Substitutions in a minibinder against a fungal IgE-binding protein

The target, a fungal IgE-binding protein: MQLTSLLTSAALAGLSIAAPAQKRDFSGPYTVIAHKPGFPFDGLEVQAAGEHFFLSPGGAPAYYCPTEVGSACPNTTDTVMVGSSMDTEVPGGQQMYTQIGGAIAFTQAHSASEYNYLEPGPSPNSNGHWLGFSGEGMTACPVASQPGTWQVYAEVAGFNQTGCACFKGKAKHWTGGVGAWQYV

The starting binder, 67 residues long: QEEEEQEKKDLLKEFKKAISKLSDKQWDKFQVEQWKKYGPPFRGMAYSDFDPEQLKELIKEAKEAAQ

A model of the two together, with the target as the first chain:
């Protein structure tokens, strides 16, 4: 028998749009470092590319900034997140989400479309442990076409990849500038 | 308050429809113009953070960008 009897009478009439910080245990922008001693990706930063996330030695995020933005273009090589979003300057932002099967993805700046949507994206808990929306742990799966590269998944119901290794995503507070105009 | 939230939902739906008609190049130009107009702090600001009057202006601008 589950011990929780918490019937939160959360009325939808509240200021849900204006109070995102109340639901966050780990505030402010962050990067995610993979912790899996003994694996090639141990200590690597999770990197955004191709609307998904990867761990690769020497890897860097894929990003884009229009030439018209000029010197105001973010000048970092990190994948920076905030809450369950990417830390970007592009109007409308980019949201992380988890696809059916567990792949973690982010929206394109042009469209708010999510593809094969299962649930909202991951975020760190108060201890900086980066977990899926329903508390799912992270796992990294080899990318056959890119030896040495691992794709990041949440261990959701219906996860069926093979050859994967579970890891702990550690959120680290980010104090630099905005991560990118947009990640691609 | 509830009426404002429903208006905002309707406006966001209309805005998504308008921007869906933009090519990638039209979208880039539209976004750069928004960034110049609204300026900092724009860090990660979602369209749902805009008030209804701003959303009405954005819808107008998106429809113009499609031309």
């Amino acid at each position: 028998m589950q011990l929780t009897s918490l019937l939160t009478s959360a009325a939808l009439a509240g200021l849900s749009i204006a109070a995102p910080a109340q639901k966050r245990d780990f505030s402010g922008p962050y990067t995610v470092i993979a912790h899996k001693p003994g694996f090639p990706f141990d200590g690597l930063e999770v990197q955004a590319a191709g609307e998904h996330f990867f761990l690769s030695p020497g890897g860097a995020p894929a990003y884009y900034c229009p030439t018209e933005v000029g010197s105001a273009c973010p000048n970092t090589t990190d994948t920076v997140m905030v809450g369950s979003s990417m830390d970007t300057e592009v109007p409308g932002g980019q949201q992380m989400y988890t696809q059916i099967g567990g792949a973690i993805a982010f929206t394109q700046a042009h469209s708010a479309s999510e593809y094969n949507y299962l649930e909202p994206g991951p975020s760190p808990n108060s201890n900086g442990h980066w977990l899926g929306f329903s508390g799912e742990g992270m796992t990294a799966c080899p990318v056959a076409s890119q030896p040495g590269t691992w794709q990041v998944y949440a261990e959701v119901a219906g996860f069926n990849q093979t050859g994967c290794a579970c890891f702990k995503g550690k959120a680290k507070h980010w104090t630099g500038g905005v991560g990118a105009w947009q990640y691609v | 308050q509830e009426e404002e939230e429903q208006e905002k939902k309707d406006l966001l739906k209309e805005f998504k429809k308008a921007i869906s008609k933009l090519s990638d190049k039209q979208w880039d130009k539209f976004q750069v113009e928004q960034w110049k107009k609204y300026g900092p702090p724009f860090r990660g600001m979602a369209y749902s953070d805009f008030d209804p009057e701003q959303l009405k202006e954005l819808i107008k601008e998106a429809k113009e960008a499609a031309q």

The site is mostly loops. Target Pro91 sits among binder Gln31, Gln34, Trp35, Phe42 and Tyr47. On one side, the binder's second helix meets target Tyr64, Pro66, Glu68, Ala109 and His110. On the other, a binder loop pairs its backbone with target Thr88 and Gly92. All structures and outcomes here are computed predictions, and none comes from an assay. Each round changes the parent, meaning the best design so far.

Round 1 tests p.Lys16Asp/p.Phe42Lys. Of the two designs, the parent is the better predicted binder. In the parent, Lys16 in the first helix only grazes target Ala112, while loop residue Phe42 rests on target Pro91. The variant cannot be placed reliably. Trading a ring for a charge beside proline may be costly, though the charge reversal at 16 could also matter.

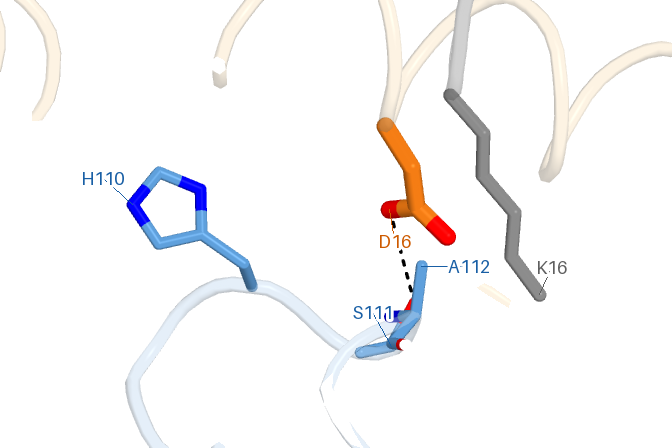
Binder p.Lys16Asp near target His110, Ser111 and Ala112, with the old side chain gray, the new orange and the target blue. Here and below, any dashes link polar atoms that lie close in one sampled model; the text follows the consensus of the predictions, so the two can differ.

Round 2 tries p.Gln31Glu/p.Arg43Lys. Predicted engagement of the target wanes, leaving no dependable pose. Binder Gln31 donates a hydrogen bond to the backbone of target Pro91, which charged glutamate cannot do. Binder Arg43 forms a salt bridge with target Asp87 and lies against Val178. Lysine keeps the charge but lacks arginine's broad, flat tip. Either loss could be responsible.

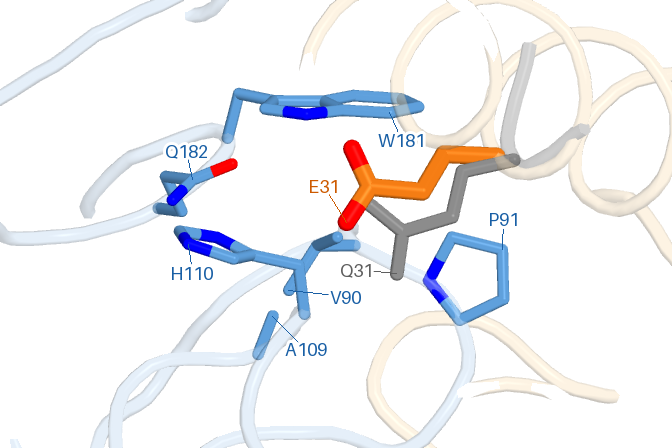
Binder p.Gln31Glu near target Pro91, Ala109 and His110.

Round 3 brings p.Gln31Phe/p.Arg43Phe. The variant is predicted to perform worse than the parent. Phenylalanine can supply neither the hydrogen bond to target Pro91 nor the salt bridge to Asp87, and its rigid ring may fit poorly. With no trustworthy pose, these remain inferences.

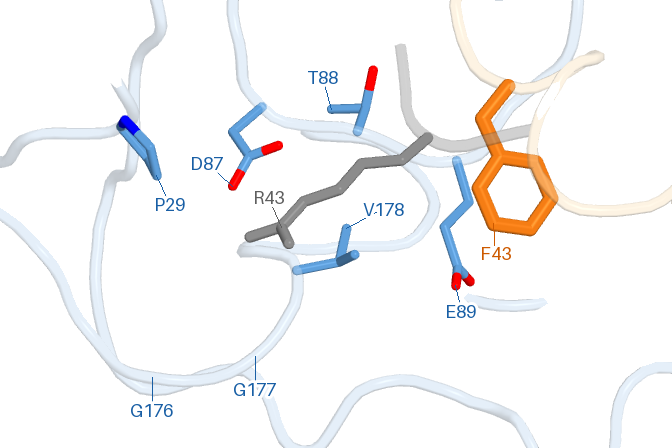
Binder p.Arg43Phe near target Asp87, Glu89 and Val178.

Round 4 tests p.Gly44His/p.Ser48Lys. Neither design is the better predicted binder, so the parent stays. Loop residue Gly44 makes a backbone hydrogen bond with target Thr88, whereas histidine only brushes Thr88 and Glu89. Binder position 48 has no lasting contact either way. Binder Asp24 loses its bond to target His110, but new packing of binder Asp28 on target Pro66 and binder Val32 on target Trp181 may compensate.

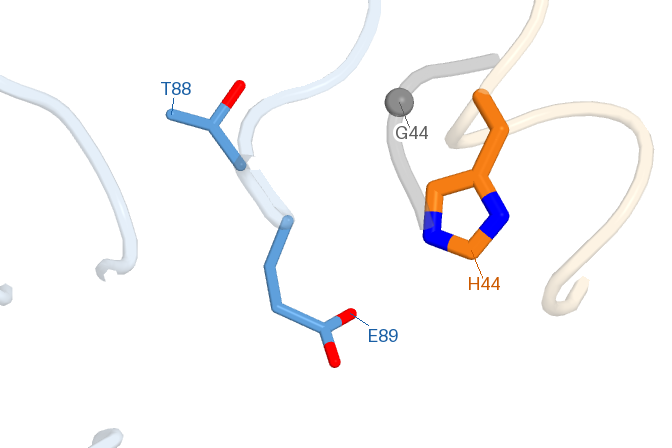
Binder p.Gly44His beside target Thr88 and Glu89.

Round 5 tries p.Trp35Phe/p.Phe50Trp. Predicted engagement intensifies, and the variant becomes the parent. In the second helix, Phe35 keeps tryptophan's contacts with target Val69, Ala72, Pro91 and Trp181 and adds Glu89. Binder Trp50 just reaches target Pro91, where phenylalanine had no steady contact. The smaller ring at 35 may let the loop settle closer, since binder Phe42 now meets target Glu89 and binder Arg43 gains a backbone bond to target Thr88. Neither substitution can be credited alone.

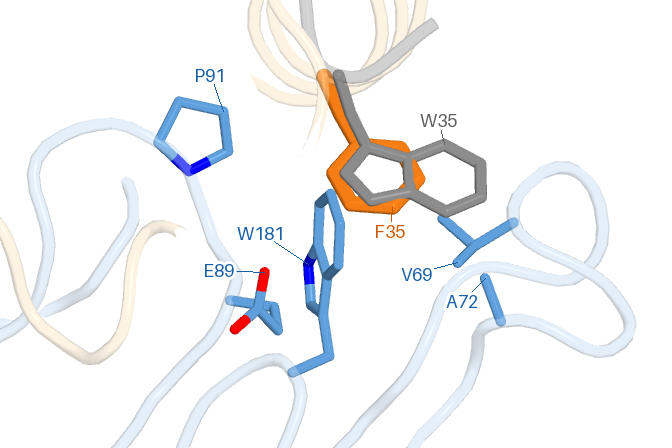
Binder p.Trp35Phe among target Val69, Ala72, Glu89, Pro91 and Trp181.

Round 6 brings p.Asp28Glu/p.Tyr47Phe. The variant performs on par with the parent in the prediction and is not kept. Binder Glu28 retains the hydrogen bond to target Tyr64 and adds packing on Tyr64 and Pro66, but brings its charge near the like-charged Glu68. Binder Phe47 still covers target Pro91 and Gly92, without the hydroxyl that bonded to the Pro91 backbone. Binder Phe42 and Arg43 also shed contacts. Gains and losses plausibly cancel.

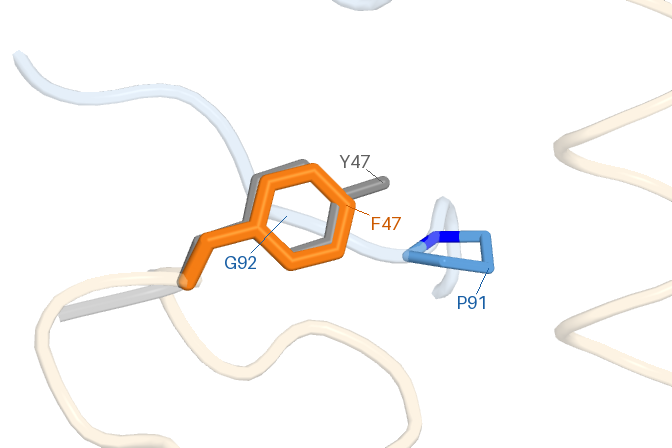
Binder p.Tyr47Phe beside target Pro91 and Gly92.

Round 7 tests p.Phe35His/p.Arg43Ala. The better predicted binder is the parent. The pose shifts, and the smaller, more polar His35 keeps only target Trp181 from phenylalanine's contacts. Binder Ala43 loses the salt bridge to target Asp87, the backbone bond to Thr88 and the packing on Val178. Two anchors appear to weaken together.

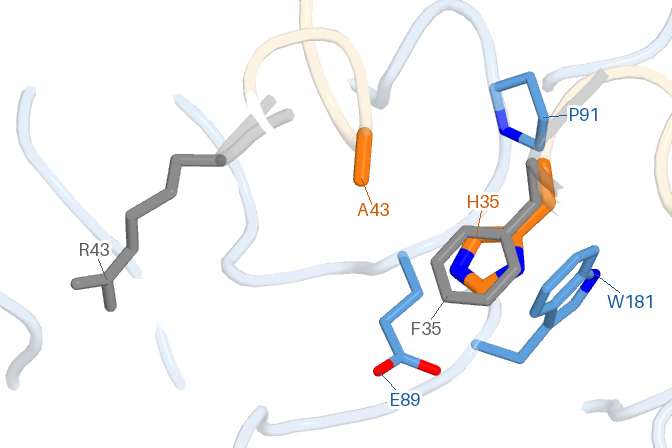
Binder p.Phe35His/p.Arg43Ala near target Glu89, Pro91 and Trp181, with the old binder laid onto the new pose.

Round 8 tries p.Asp24Leu/p.Phe35Tyr. Predicted engagement persists about unchanged, and the parent stays. Binder Leu24 packs against target His110, which aspartate scarcely reaches in this parent. Binder Tyr35 holds target Pro91 and Trp181 but gives up Val69, Ala72 and Glu89. The added packing, including binder Gln31 on target Val90, may offset a less complete fit at 35.

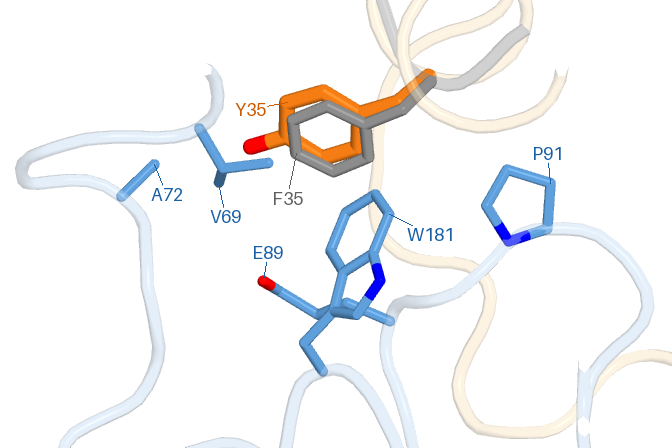
Binder p.Phe35Tyr among target Val69, Ala72, Glu89, Pro91 and Trp181.

Round 9 brings p.Asp24Tyr/p.Phe35Met. The variant is predicted to perform far worse than the parent, and its position on the target is uncertain. Methionine is hydrophobic but flexible, and probably replaces a flat ring poorly against target Pro91 and Trp181. A bulky tyrosine beside target His110 may contribute too.

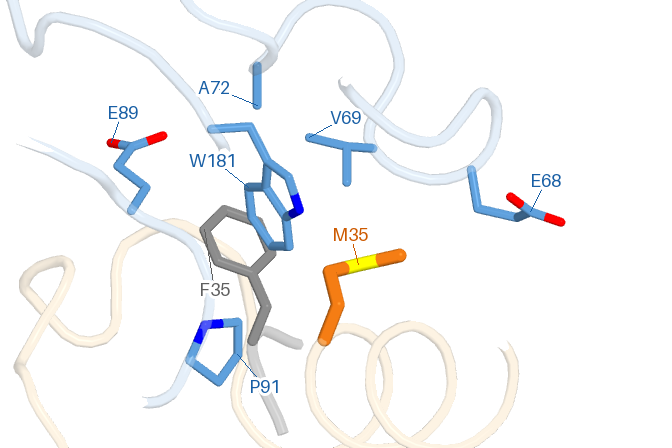
Binder p.Phe35Met near target Val69, Pro91 and Trp181.

Round 10 tests p.Phe35Ile/p.Gly44Leu. The parent is by far the better predicted binder, and the variant has no reliable pose. Short, branched isoleucine may fail to span the pocket between target Val69 and Trp181. Leucine may disturb the backbone pairing with target Thr88, although the histidine result shows that glycine is not indispensable at 44.

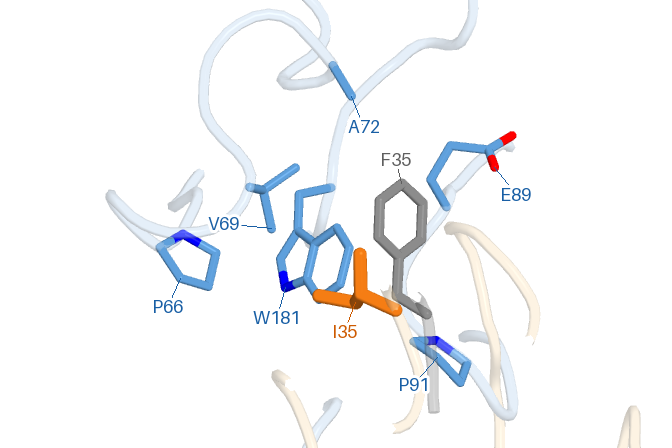
Binder p.Phe35Ile near target Val69, Pro91 and Trp181, with the variant laid onto the earlier pose.

Round 11 tries p.Val32Gly/p.Arg43Lys. Predicted engagement wanes sharply, and no convincing complex emerges. Glycine removes the side chain that rests on target Pro66 and tends to destabilize a helix. Lysine again replaces the arginine that bridges to target Asp87. Both variants with Lys43 lose, but each carries a second change.

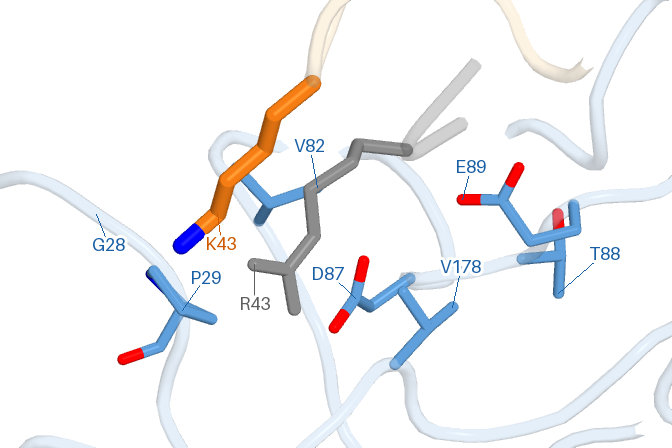
Binder p.Arg43Lys near target Asp87, Thr88 and Val178, with the variant laid onto the earlier pose.

Round 12 brings p.Gln31Ile/p.Tyr47Trp. The variant is predicted to perform far better than the parent and replaces it. Binder Ile31 trades backbone hydrogen bonds with target Pro91 and Ala109 for nonpolar packing on Pro91. Binder Trp47 still covers target Pro91 and Gly92, but now bonds to the backbone of Ala109 instead of Pro91. The pair may be complementary, with tryptophan taking over a polar job that isoleucine cannot do. Gln31's bonds are evidently dispensable here, so their loss alone is a doubtful explanation for rounds 2 and 3.

Elsewhere, binder Gln34 and Phe42 leave target Pro91. Binder Lys16 gains a hydrogen bond to target Ser113, binder Ile19 packs on target His110, and binder Asp28 on target Pro66.

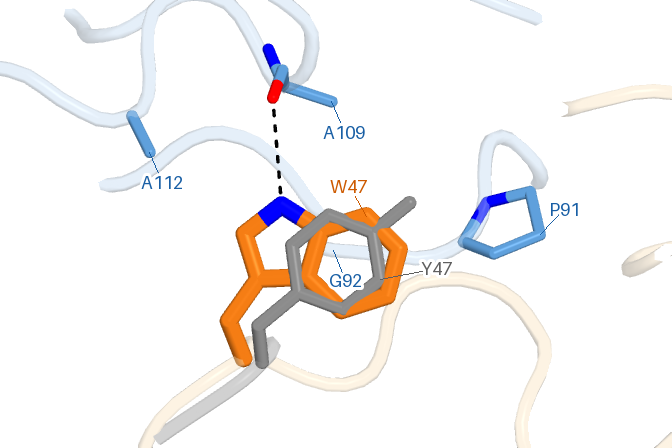
Binder p.Tyr47Trp near target Pro91, Gly92 and Ala109, with the old binder laid onto the new pose.

Round 13 tests p.Trp27Lys/p.Gly44Leu. The better predicted binder is the parent, by a wide margin. Binder Lys27 still touches target His110 but loses tryptophan's contact with Ala109. Binder Leu44 gives up the backbone bonds that glycine now makes with target Glu89 and Val90. Binder Lys16, Ile19 and Leu22 also lose their bonds to target Ser113 or His110, which suggests loosening on both flanks.

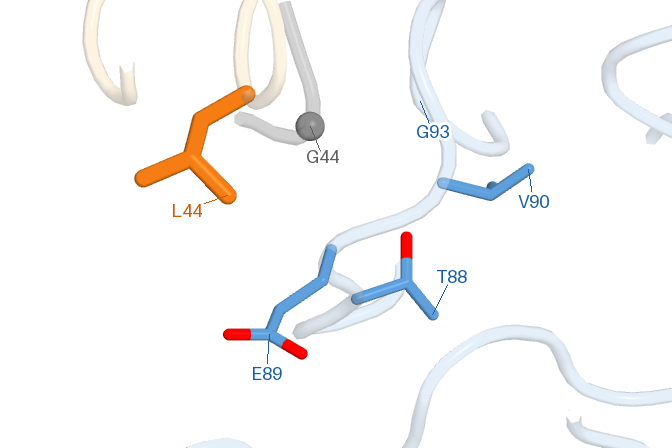
Binder p.Gly44Leu near target Thr88, Glu89 and Val90.

Round 14 tries p.Ile19Val/p.Val32Thr. Predicted engagement wanes. Binder Val19 keeps isoleucine's backbone bond and packing with target His110, so the contacts reveal no cost there. Binder Thr32 stays on target Glu68 but exchanges Pro66 for Val69. A hydroxyl may suit this spot less well than valine's methyl group.

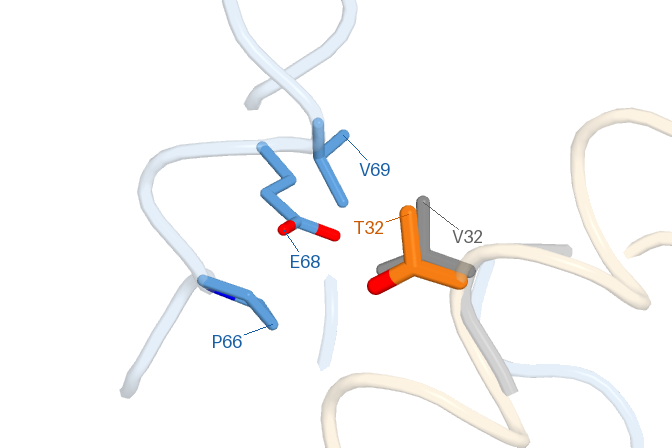
Binder p.Val32Thr beside target Pro66, Glu68 and Val69.

Round 15 brings p.Asp28Gly/p.Val32Arg. The variant is predicted to perform far worse than the parent and has no credible pose. Glycine removes the hydrogen bond to target Tyr64 and the packing on Tyr64 and Pro66. Arginine might seem a good partner for target Glu68, but may be too large for valine's place against Pro66.

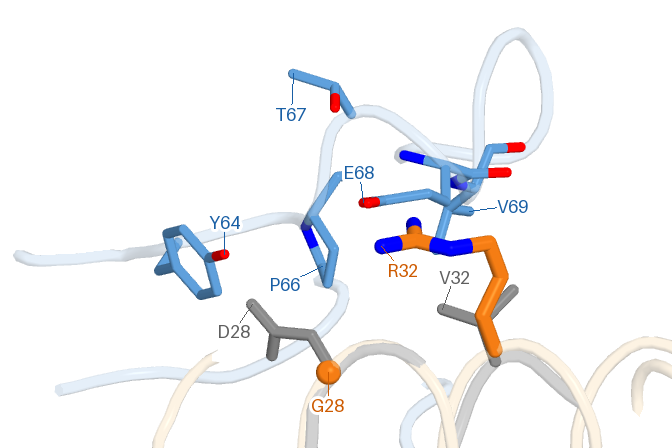
Binder p.Asp28Gly/p.Val32Arg near target Tyr64, Pro66 and Glu68, with the variant laid onto the earlier pose.

The best design comes from round 12 and carries p.Gln31Ile/p.Trp35Phe/p.Tyr47Trp/p.Phe50Trp. It is predicted to bind far better than the start, with a confidently modelled interface.

Its sequence: QEEEEQEKKDLLKEFKKAISKLSDKQWDKFIVEQFKKYGPPFRGMAWSDWDPEQLKELIKEAKEAAQ

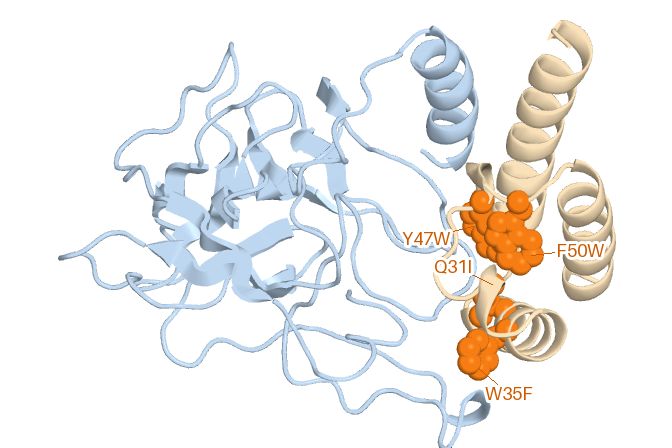
The final complex, with the target pale blue, the binder pale orange and side chains that differ from the start as orange spheres.

The predictions favor a nonpolar cluster around target Pro91, made of binder Ile31, Phe35, Trp47 and Trp50, with Trp47 also bonding to the backbone of target Ala109. Position 35 appears to need a large aromatic ring. In the binder loop, they favor Arg43 near the target's acidic residues (Glu89 in the final model) and backbone pairing from Gly44 and Met45 to target Glu89, Val90 and Gly92. They also favor binder Trp27 and Ile19 against target His110, an acidic residue at 28 for target Tyr64, and a compact nonpolar Val32 on target Pro66.

The changes to avoid are replacing binder Arg43, placing histidine, methionine or isoleucine at 35, leucine at 44 or lysine at 27, and putting glycine or polar residues at 32 or glycine at 28. Every substitution is tested in a pair, so these predicted preferences are firmer for combinations than for single residues.